Redesigning a three-helix minibinder against a bacterial HEAT repeat protein

The target is a HEAT repeat domain-containing protein from Bacteria, and the binder is a 90-residue minibinder. HEAT repeats are paired helices that stack into an elongated scaffold. Everything said here about structure and binding comes from computation; none of it has been measured.

Target sequence: MSKKTIVSDGQRAASDPLAGQTADARYKSFNMTVDPWSVIATLDYGDDRTMVSTIERMILDADPSQHPGFEEKLLKCAADEACTEAGYGFICRLLALIASPKSVAALKKNLTSDNENIAFLTRMAIEQVPGEEATAALRAAAGALKGREAEGCAGAVAARTRAQ

Starting binder sequence: GRRTLSRRAKESYAAIQGPLLAVFEAVSRGEFKDLSDLQYAAAETSRSISDPRERKVFYFLLFGVIDEVREDVLSRSADELRASEPRIAA

Backbone model:
Amino acid sequence: MSKKTIVSDGQRAASDPLAGQTADARYKSFNMTVDPWSVIATLDYGDDRTMVSTIERMILDADPSQHPGFEEKLLKCAADEACTEAGYGFICRLLALIASPKSVAALKKNLTSDNENIAFLTRMAIEQVPGEEATAALRAAAGALKGREAEGCAGAVAARTRAQ
Amino acid sequence: GRRTLSRRAKESYAAIQGPLLAVFEAVSRGEFKDLSDLQYAAAETSRSISDPRERKVFYFLLFGVIDEVREDVLSRSADELRASEPRIAA
Repeated sequence: MSKKTIVSDGQRAASDPLAGQTADARYKSFNMTVDPWSVIATLDYGDDRTMVSTIERMILDADPSQHPGFEEKLLKCAADEACTEAGYGFICRLLALIASPKSVAALKKNLTSDNENIAFLTRMAIEQVPGEEATAALRAAAGALKGREAEGCAGAVAARTRAQ
Repeated sequence: GRRTLSRRAKESYAAIQGPLLAVFEAVSRGEFKDLSDLQYAAAETSRSISDPRERKVFYFLLFGVIDEVREDVLSRSADELRASEPRIAA
């Protein structure tokens, strides 16, 4: 799980020019000066997420039609060879809110990842996408996997079929 | 809509606060053996949330907390929710 972080917490606190500001003021300052998309793939567990939380707010606060290109940006980060498990988790949480069948096509191979958390995170995102492409991907994964994640995929299919 | 999704996000948060608190309280009681058990139980809980937008916000909030600071943050979040929202589901 270790990945190079952009700045360690200790170094950030000691050299952070924003130390001592309120959380809201600090957040706005980061949003004005750093492109949060550039750091998503290399996030690590425990990193300060203030800089990338702008993306979260934009997606939560705006009509989905106001997010042109956000899905593609997230998928590009997910395809980055540098993408960490934590970065992938951040991406999947956001895709759960805005993903279309495009994300299903791009991510469905990860439903059967040997990394159980990657498989789980991928299912959470794809499970939120309406339509048969997502249902078919989940059904295929249920047949290919064993154990809890297979049951999770099968449960997702059952819920979608029942809801029709 | 300039603030339509913000209002809708607030309404979705209010609707799922009960399920979120139940999960965080179960964490505080030590009901899950590890993070995997919590994640799977939370995923099952989410399927009982019939509105697609509310379900998506449930996932977003819960796994955002899990993703940032594992178990310790979950316990604090339950305490914060109890302190700030005394209302119990009618």

The starting design meets the target mostly through its second and third helices. At the centre, binder Phe60 rests among target Glu56, Leu60, Arg93, Leu94 and Leu97, while its backbone hydrogen-bonds to Arg93. Nearby, binder Phe63 touches target Arg93, Phe120 and Met124. Helix 2 supplies the polar side: binder Asp37 forms a salt bridge with target Arg148, Tyr40 hydrogen-bonds to Glu116 and Glu149, and Arg47 pairs with Glu127 while its side chain hydrogen-bonds to the backbone of Gly152. At the edges, binder Leu5 touches target Asp63 and Arg70 lies against Tyr45. This design is the first template; each variant is compared with the template current at that point.

1. The first variant carries two substitutions, Ala9 to Gln on helix 1 and Asp67 to Arg on helix 3. Its predicted affinity is essentially unchanged, so the starting design remains the template. Ala9 has no lasting target contact, whereas Gln9 reaches target Leu60. Asp67 only grazes Tyr45, Gly89 and Arg93, and Arg67 finds no stable partner. The pose shifts: binder Phe63 gains Leu121, but Gln39 loses its hydrogen bond to Asn117 and Arg53 loses its bond to the backbone of Leu60. These gains and losses may roughly cancel.

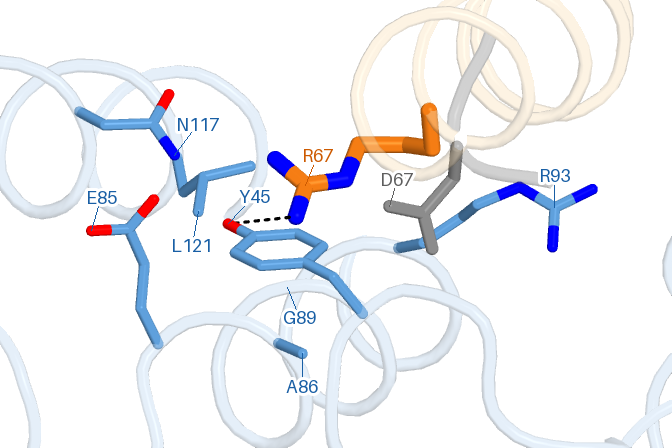
Close-up of Asp67 to Arg, with the old side chain gray, the new one orange, and target residues including Tyr45, Gly89, Arg93 and Leu121 blue. Only one of the repeated predictions is pictured each time, with dashes for its possible hydrogen bonds; the text follows the consensus of the predictions, so the two can differ.

2. Glu68 to Lys reverses a charge on helix 3. The variant scores level with the template in the predictions, and the template is kept. Neither Glu68 nor Lys68 holds a stable contact with the target, which probably explains the small effect. The pose moves a little and binder Tyr40 loses its hydrogen bond to target Glu116, with no visible penalty.

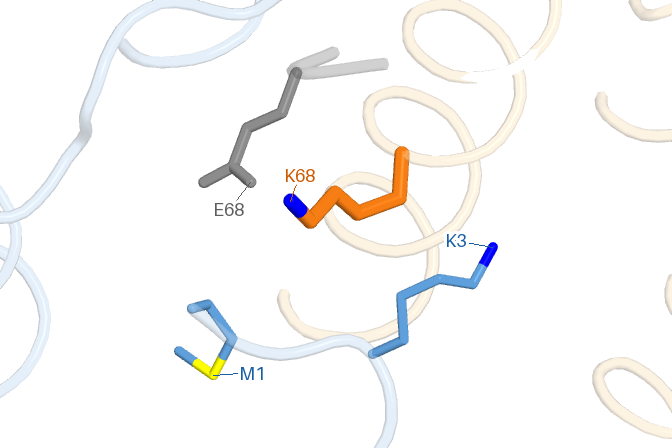
Close-up of Glu68 to Lys, the old binder laid onto the new pose, with target Met1 and Lys3 drawn.

3. Ser36 to Trp puts a very large side chain near the start of helix 2. Predicted binding is weaker, and the template does not change. Ser36 sits at the margin, only brushing target Glu116 and Arg148. With Trp36 the model no longer settles on a trustworthy placement of the binder, so no new contacts can be read. A plausible reason is bulk: the indole may not fit where a small side chain sat.

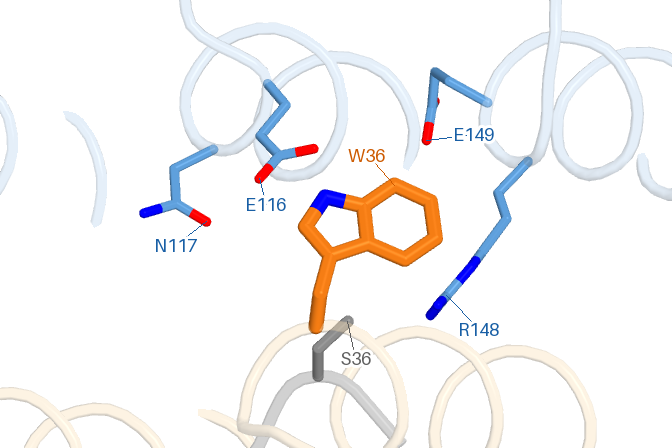
Close-up of Ser36 to Trp beside target Glu116, Asn117, Arg148 and Glu149.

4. This variant pairs Asp37 to Trp on helix 2 with Phe60 to Tyr on helix 3. It ranks far lower in predicted affinity, and the template stands. Asp37 provides the salt bridge to target Arg148; Phe60 fills the apolar centre around Leu60, Leu94 and Leu97. The complex has no dependable predicted pose after the change. Trp37 cannot replace the lost negative charge, and Tyr60 brings a polar hydroxyl to a greasy site, but the pair cannot show which matters more.

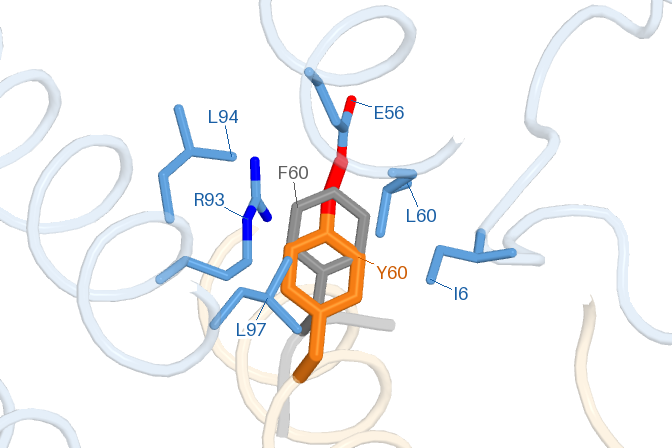
Close-up of Phe60 to Tyr among target Ile6, Glu56, Leu60, Arg93, Leu94 and Leu97.

5. Two helix 2 substitutions come together here: Gln39 to Thr and Arg47 to Lys. Predicted binding is much weaker, and the same template carries on. Gln39 hydrogen-bonds to target Asn117 and lies against Phe120. Arg47 pairs with Glu127, bonds to the backbone of Gly152 and covers Gly155 and Ala156, despite having the like-charged Arg123 close by. The model is unsure where the variant docks. Lys47 keeps the positive charge, so charge alone seems not to be enough if this position contributes to the loss; the shorter Thr39 may contribute too.

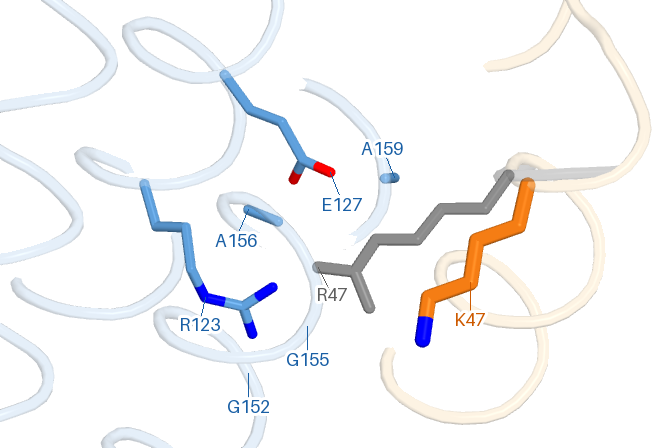
Close-up of Arg47 to Lys, the variant laid onto the earlier design's pose, with target Arg123, Glu127, Gly152, Gly155, Ala156 and Ala159.

6. Phe60 to Ile tests the central position alone. The variant scores below the template in predicted affinity and is set aside. Phe60 touches five target residues, Glu56, Leu60, Arg93, Leu94 and Leu97; with Ile60 the predicted docking becomes unreliable. Ile is apolar but smaller and not aromatic, which suggests that greasiness alone does not satisfy this site.

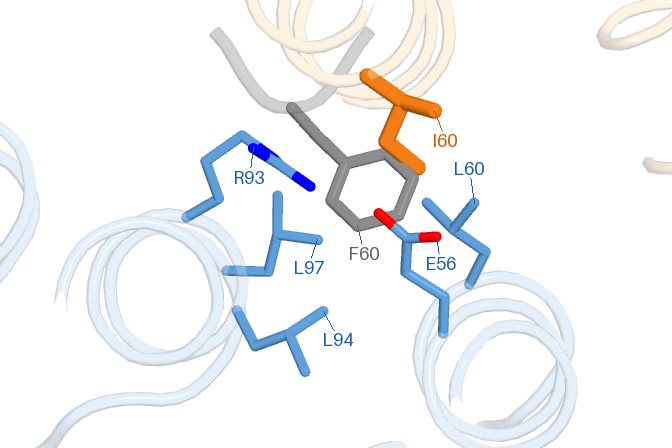
Close-up of Phe60 to Ile with target Glu56, Leu60, Arg93, Leu94 and Leu97.

7. Phe60 to Met is combined with Arg70 to Ala, both on helix 3. Predicted affinity is far lower, leaving the template in place. Met60 replaces the aromatic ring with a flexible apolar chain, while Ala70 removes the side chain that lies against target Tyr45. Once more no reliable pose emerges. The loss of the ring is a likely contributor, given the Ile60 result, but the share due to Ala70 remains unknown.

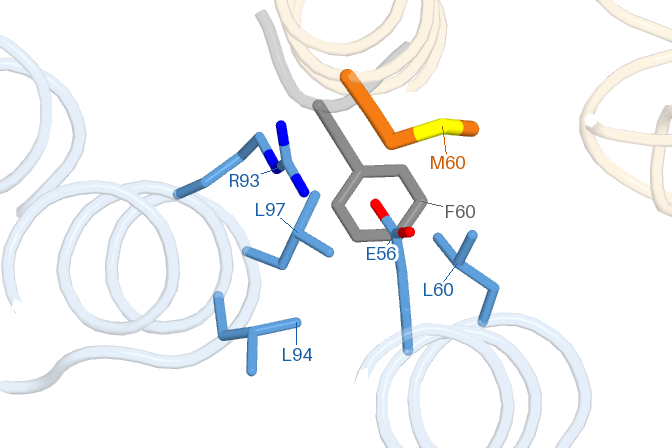
Close-up of Phe60 to Met with target Glu56, Leu60, Arg93, Leu94 and Leu97.

8. Ser36 to Asn on helix 2 joins Phe63 to Gln on helix 3. This variant ranks higher in predicted affinity and becomes the new template. Asn36 makes no stable contact in this pose. Gln63 keeps target Arg93 but gives up Phe120 and Met124. As the pose shifts, binder Tyr59 gains Ala96, while Tyr40 loses its bond to Glu116 and Arg55 its bond to Gln128. The contact list shrinks overall, so it does not explain the gain, nor can the two substitutions be separated.

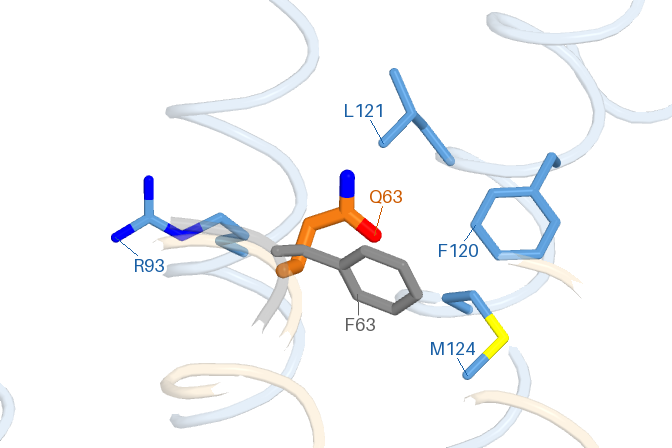
Close-up of Phe63 to Gln with target Arg93, Phe120, Leu121 and Met124.

9. Asp37 to Glu and Leu74 to Tyr are tried together on the new template. The predicted ranking barely moves, and the template from variant 8 is retained. Glu37 preserves the salt bridge with target Arg148, and Tyr74 still lies against Tyr45, as Leu74 does. Binder Tyr40 also gains contact with Glu149. Keeping the negative charge at 37 probably helps this variant hold level.

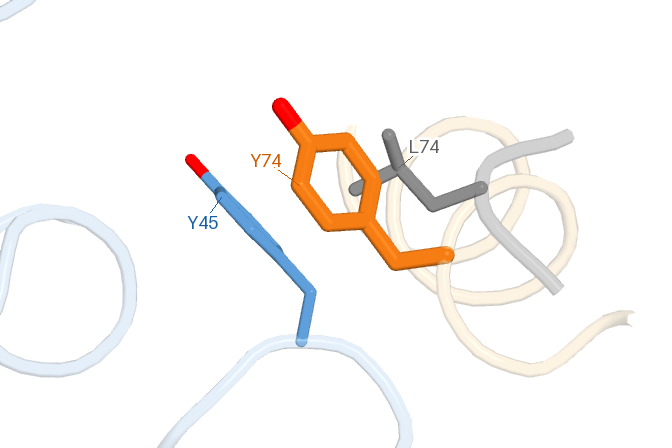
Close-up of Leu74 to Tyr with target Tyr45.

10. Arg70 to Tyr exchanges a long charged side chain for an aromatic one. Predicted binding is weaker, so the template is unchanged. Arg70 lies against target Tyr45; Tyr70 has no lasting contact, and the pose shifts. The likely cost is the loss of Arg70's hold on Tyr45.

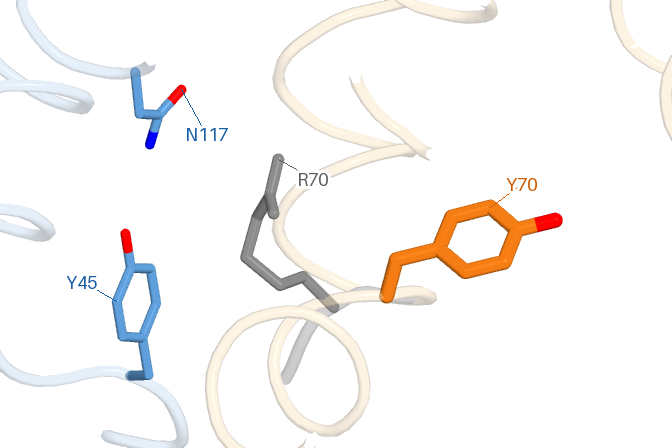
Close-up of Arg70 to Tyr with target Tyr45 and Asn117.

11. Tyr40 to Asn shortens a central helix 2 side chain. The variant falls far below the template in predicted affinity, and the template persists. Tyr40 lies against target Phe120 and Arg148 and hydrogen-bonds to Glu149. Asn40 merely brushes Arg123, in a different overall pose. Asn is polar but probably too small to cover what the tyrosine ring covers.

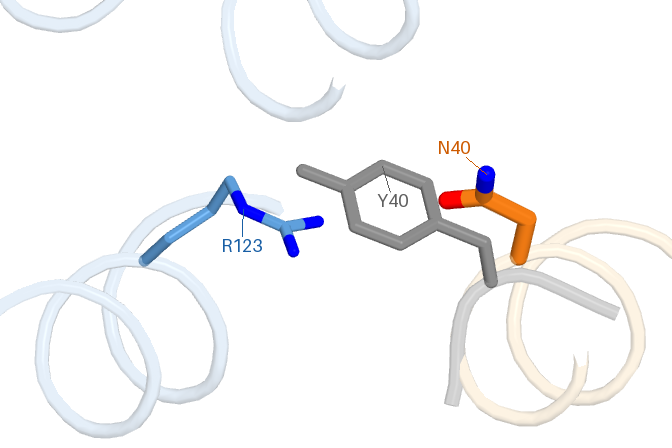
Close-up of Tyr40 to Asn, the old binder laid onto the new pose, with target Arg123.

12. Arg8 to Tyr on helix 1 accompanies Tyr40 to Val on helix 2. Predicted affinity drops sharply, and the template is again retained. Arg8 has no stable target contact, whereas Tyr40 has the contacts just described. The variant's docking cannot be placed with confidence. Val40 offers neither an aromatic ring nor a hydrogen-bonding side chain, a likely weakness, although Tyr8 could also contribute.

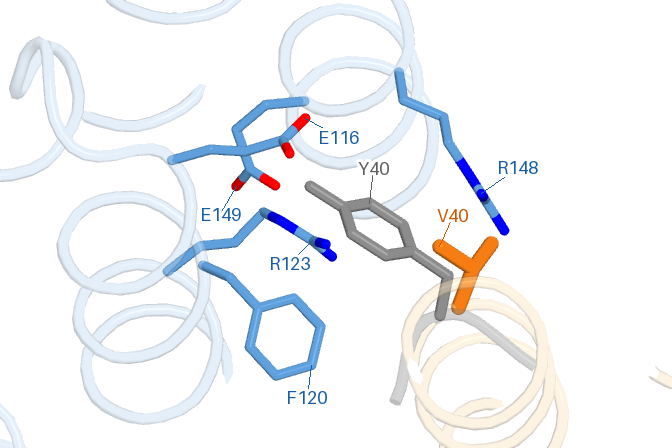
Close-up of Tyr40 to Val, the variant laid onto the earlier design's pose, with target Glu116, Phe120, Arg123, Arg148 and Glu149.

13. Asp67 to Glu lengthens an acidic side chain on helix 3. The variant scores above the template in predicted affinity and replaces it. Asp67 only grazes target Arg93, while Glu67 forms a salt bridge with it as the pose shifts. The extra length probably lets the same negative charge engage the arginine.

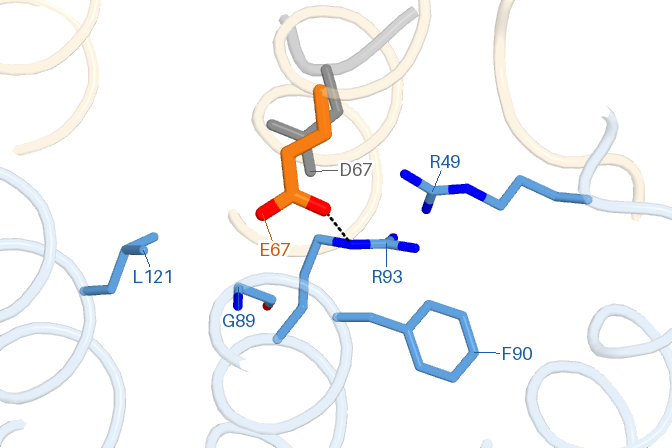
Close-up of Asp67 to Glu with target Arg49, Gly89, Phe90, Arg93 and Leu121.

14. Arg3 to Lys is a charge-preserving substitution in the loop before helix 1. Predicted affinity is higher, and this variant becomes the template. Arg3 has no stable contact and Lys3 only skims target Pro64. The neighbours change more: Thr4 reaches Asp61, and Leu5 gains both contact and a backbone-to-backbone hydrogen bond with Leu60. Against that, Leu5 loses Asp63 and Lys56 loses Leu97. The gain may come from the better-seated N-terminus rather than from Lys3 itself.

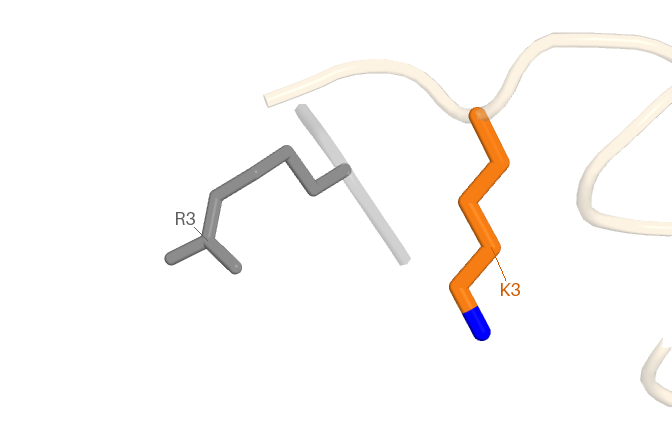
Close-up of Arg3 to Lys, the old binder laid onto the new pose, with no target residue close enough to be drawn.

15. Arg70 to Tyr returns, now on the updated template. Predicted binding is much weaker, and the template holds. Arg70 again touches target Tyr45, and Tyr70 again finds no stable partner in a shifted pose. The repeat supports the earlier inference that Arg70's contact is worth keeping.

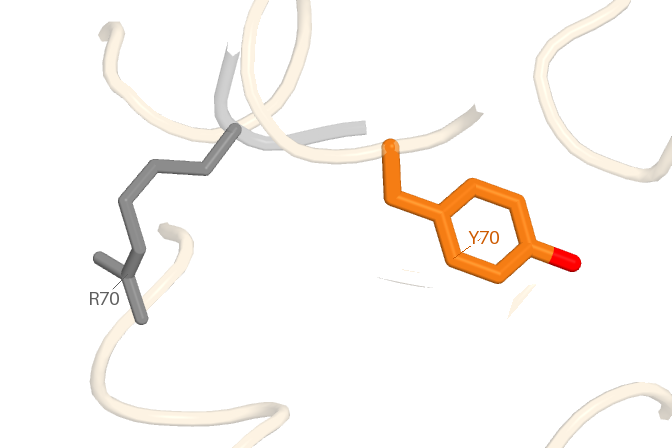
Close-up of Arg70 to Tyr, the old binder laid onto the new pose, with no target residue close enough to be drawn.

16. Glu71 to Phe replaces an acidic side chain on helix 3 with a large apolar one. The variant is predicted to bind about as well as the template, which is not replaced. Glu71 touches only target Tyr45; Phe71 spreads over Leu43, Asp44, Tyr45, Arg49 and Ala86. The added contact brings no predicted benefit, perhaps because much of this surface is polar or charged.

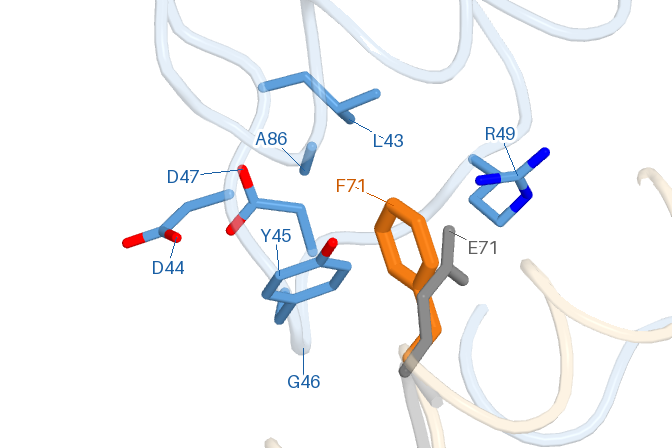
Close-up of Glu71 to Phe with target Leu43, Asp44, Tyr45, Gly46, Asp47, Arg49 and Ala86.

17. Arg47 to Ala removes most of a helix 2 side chain. Predicted affinity falls a long way, and the template remains. In this template Arg47 bonds to the backbone of target Gly152 and lies against Gly155, still near like-charged Arg123. Ala47 barely meets Arg162. Binder Ala43 also loses Phe120 and Met124, and Lys56 loses Gln128, though Gln63 gains Met124. The small side chain probably cannot replace Arg47's anchoring role.

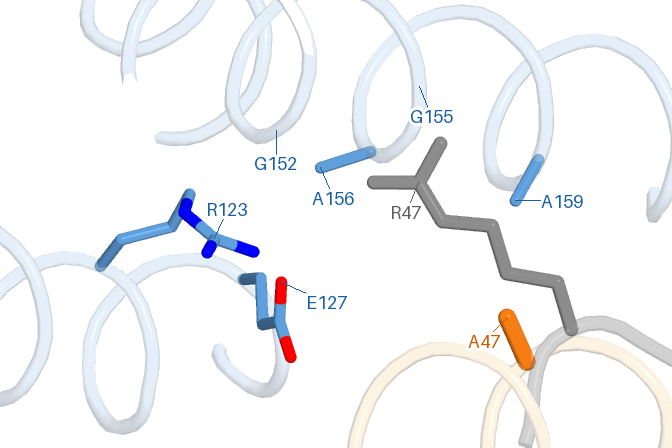
Close-up of Arg47 to Ala with target Arg123, Glu127, Gly152, Gly155, Ala156 and Ala159.

18. Gln63 to Arg adds a positive charge on helix 3. The variant ranks far lower in predicted affinity, so the template is not displaced. Gln63 touches target Arg93; Arg63 touches Arg93 and Met124 and hydrogen-bonds to the backbone of Met124. Tyr59 gains Glu127 and Gln128 but loses Ala96, and Ala43 loses Phe120 and Met124. Placing a positive charge beside Arg93 is a likely cost, one the new contacts do not repay.

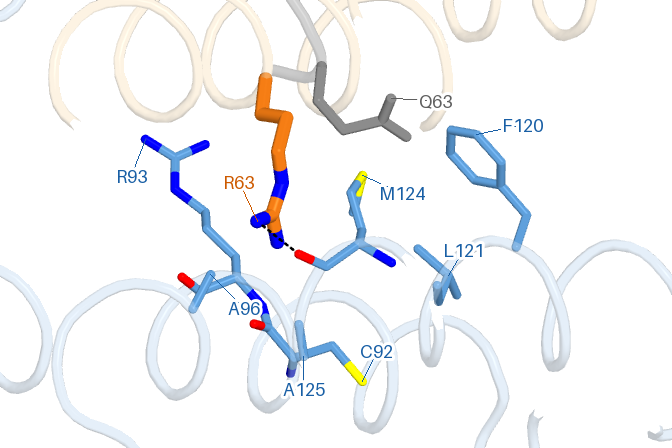
Close-up of Gln63 to Arg with target Cys92, Arg93, Ala96, Phe120, Leu121, Met124 and Ala125.

The best design is variant 14, which carries Lys3, Asn36, Gln63 and Glu67. Its predicted affinity is far higher than that of the starting design, and its interface is modelled with confidence.

Final binder sequence: GRKTLSRRAKESYAAIQGPLLAVFEAVSRGEFKDLNDLQYAAAETSRSISDPRERKVFYFLLQGVIEEVREDVLSRSADELRASEPRIAA

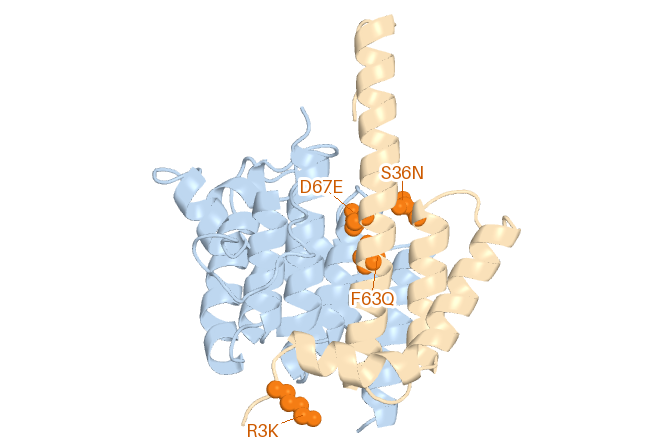
The whole final complex, with the target pale blue, the binder pale orange, and the side chains that differ from the start shown as orange spheres.

What this target wants from a binder, according to the predictions, is an aromatic, apolar centre framed by well-matched charges. Position 60 favors Phe against target Leu60, Leu94 and Leu97: Ile alone is worse, and Tyr and Met fare badly in paired variants. Position 40 favors Tyr, which combines a ring against Phe120 with a hydrogen bond to Glu149; Asn alone is much worse, and Val fails in company. Position 47 favors Arg, since Ala is much worse and Lys gives no sign of being an adequate substitute, though it was tried only alongside Thr39.

Around that core, charge matters. An acidic residue at 37 suits target Arg148, and Glu at 67 suits Arg93 better than the shorter Asp. Position 63 accepts neutral Gln but not Arg, which crowds Arg93 with like charge; whether Gln itself improves on Phe is unsettled, because it arrived with Asn36. Arg70 is worth keeping against Tyr45, as Tyr fails there on two templates. At the N-terminus, Lys3 accompanies a closer fit of Leu5 to target Leu60.

The predictions advise against bulk at position 36, where Trp does poorly, and against counting contacts as if each were a gain: Phe71 adds several for no benefit, and Arg63 adds some while predicted binding falls steeply.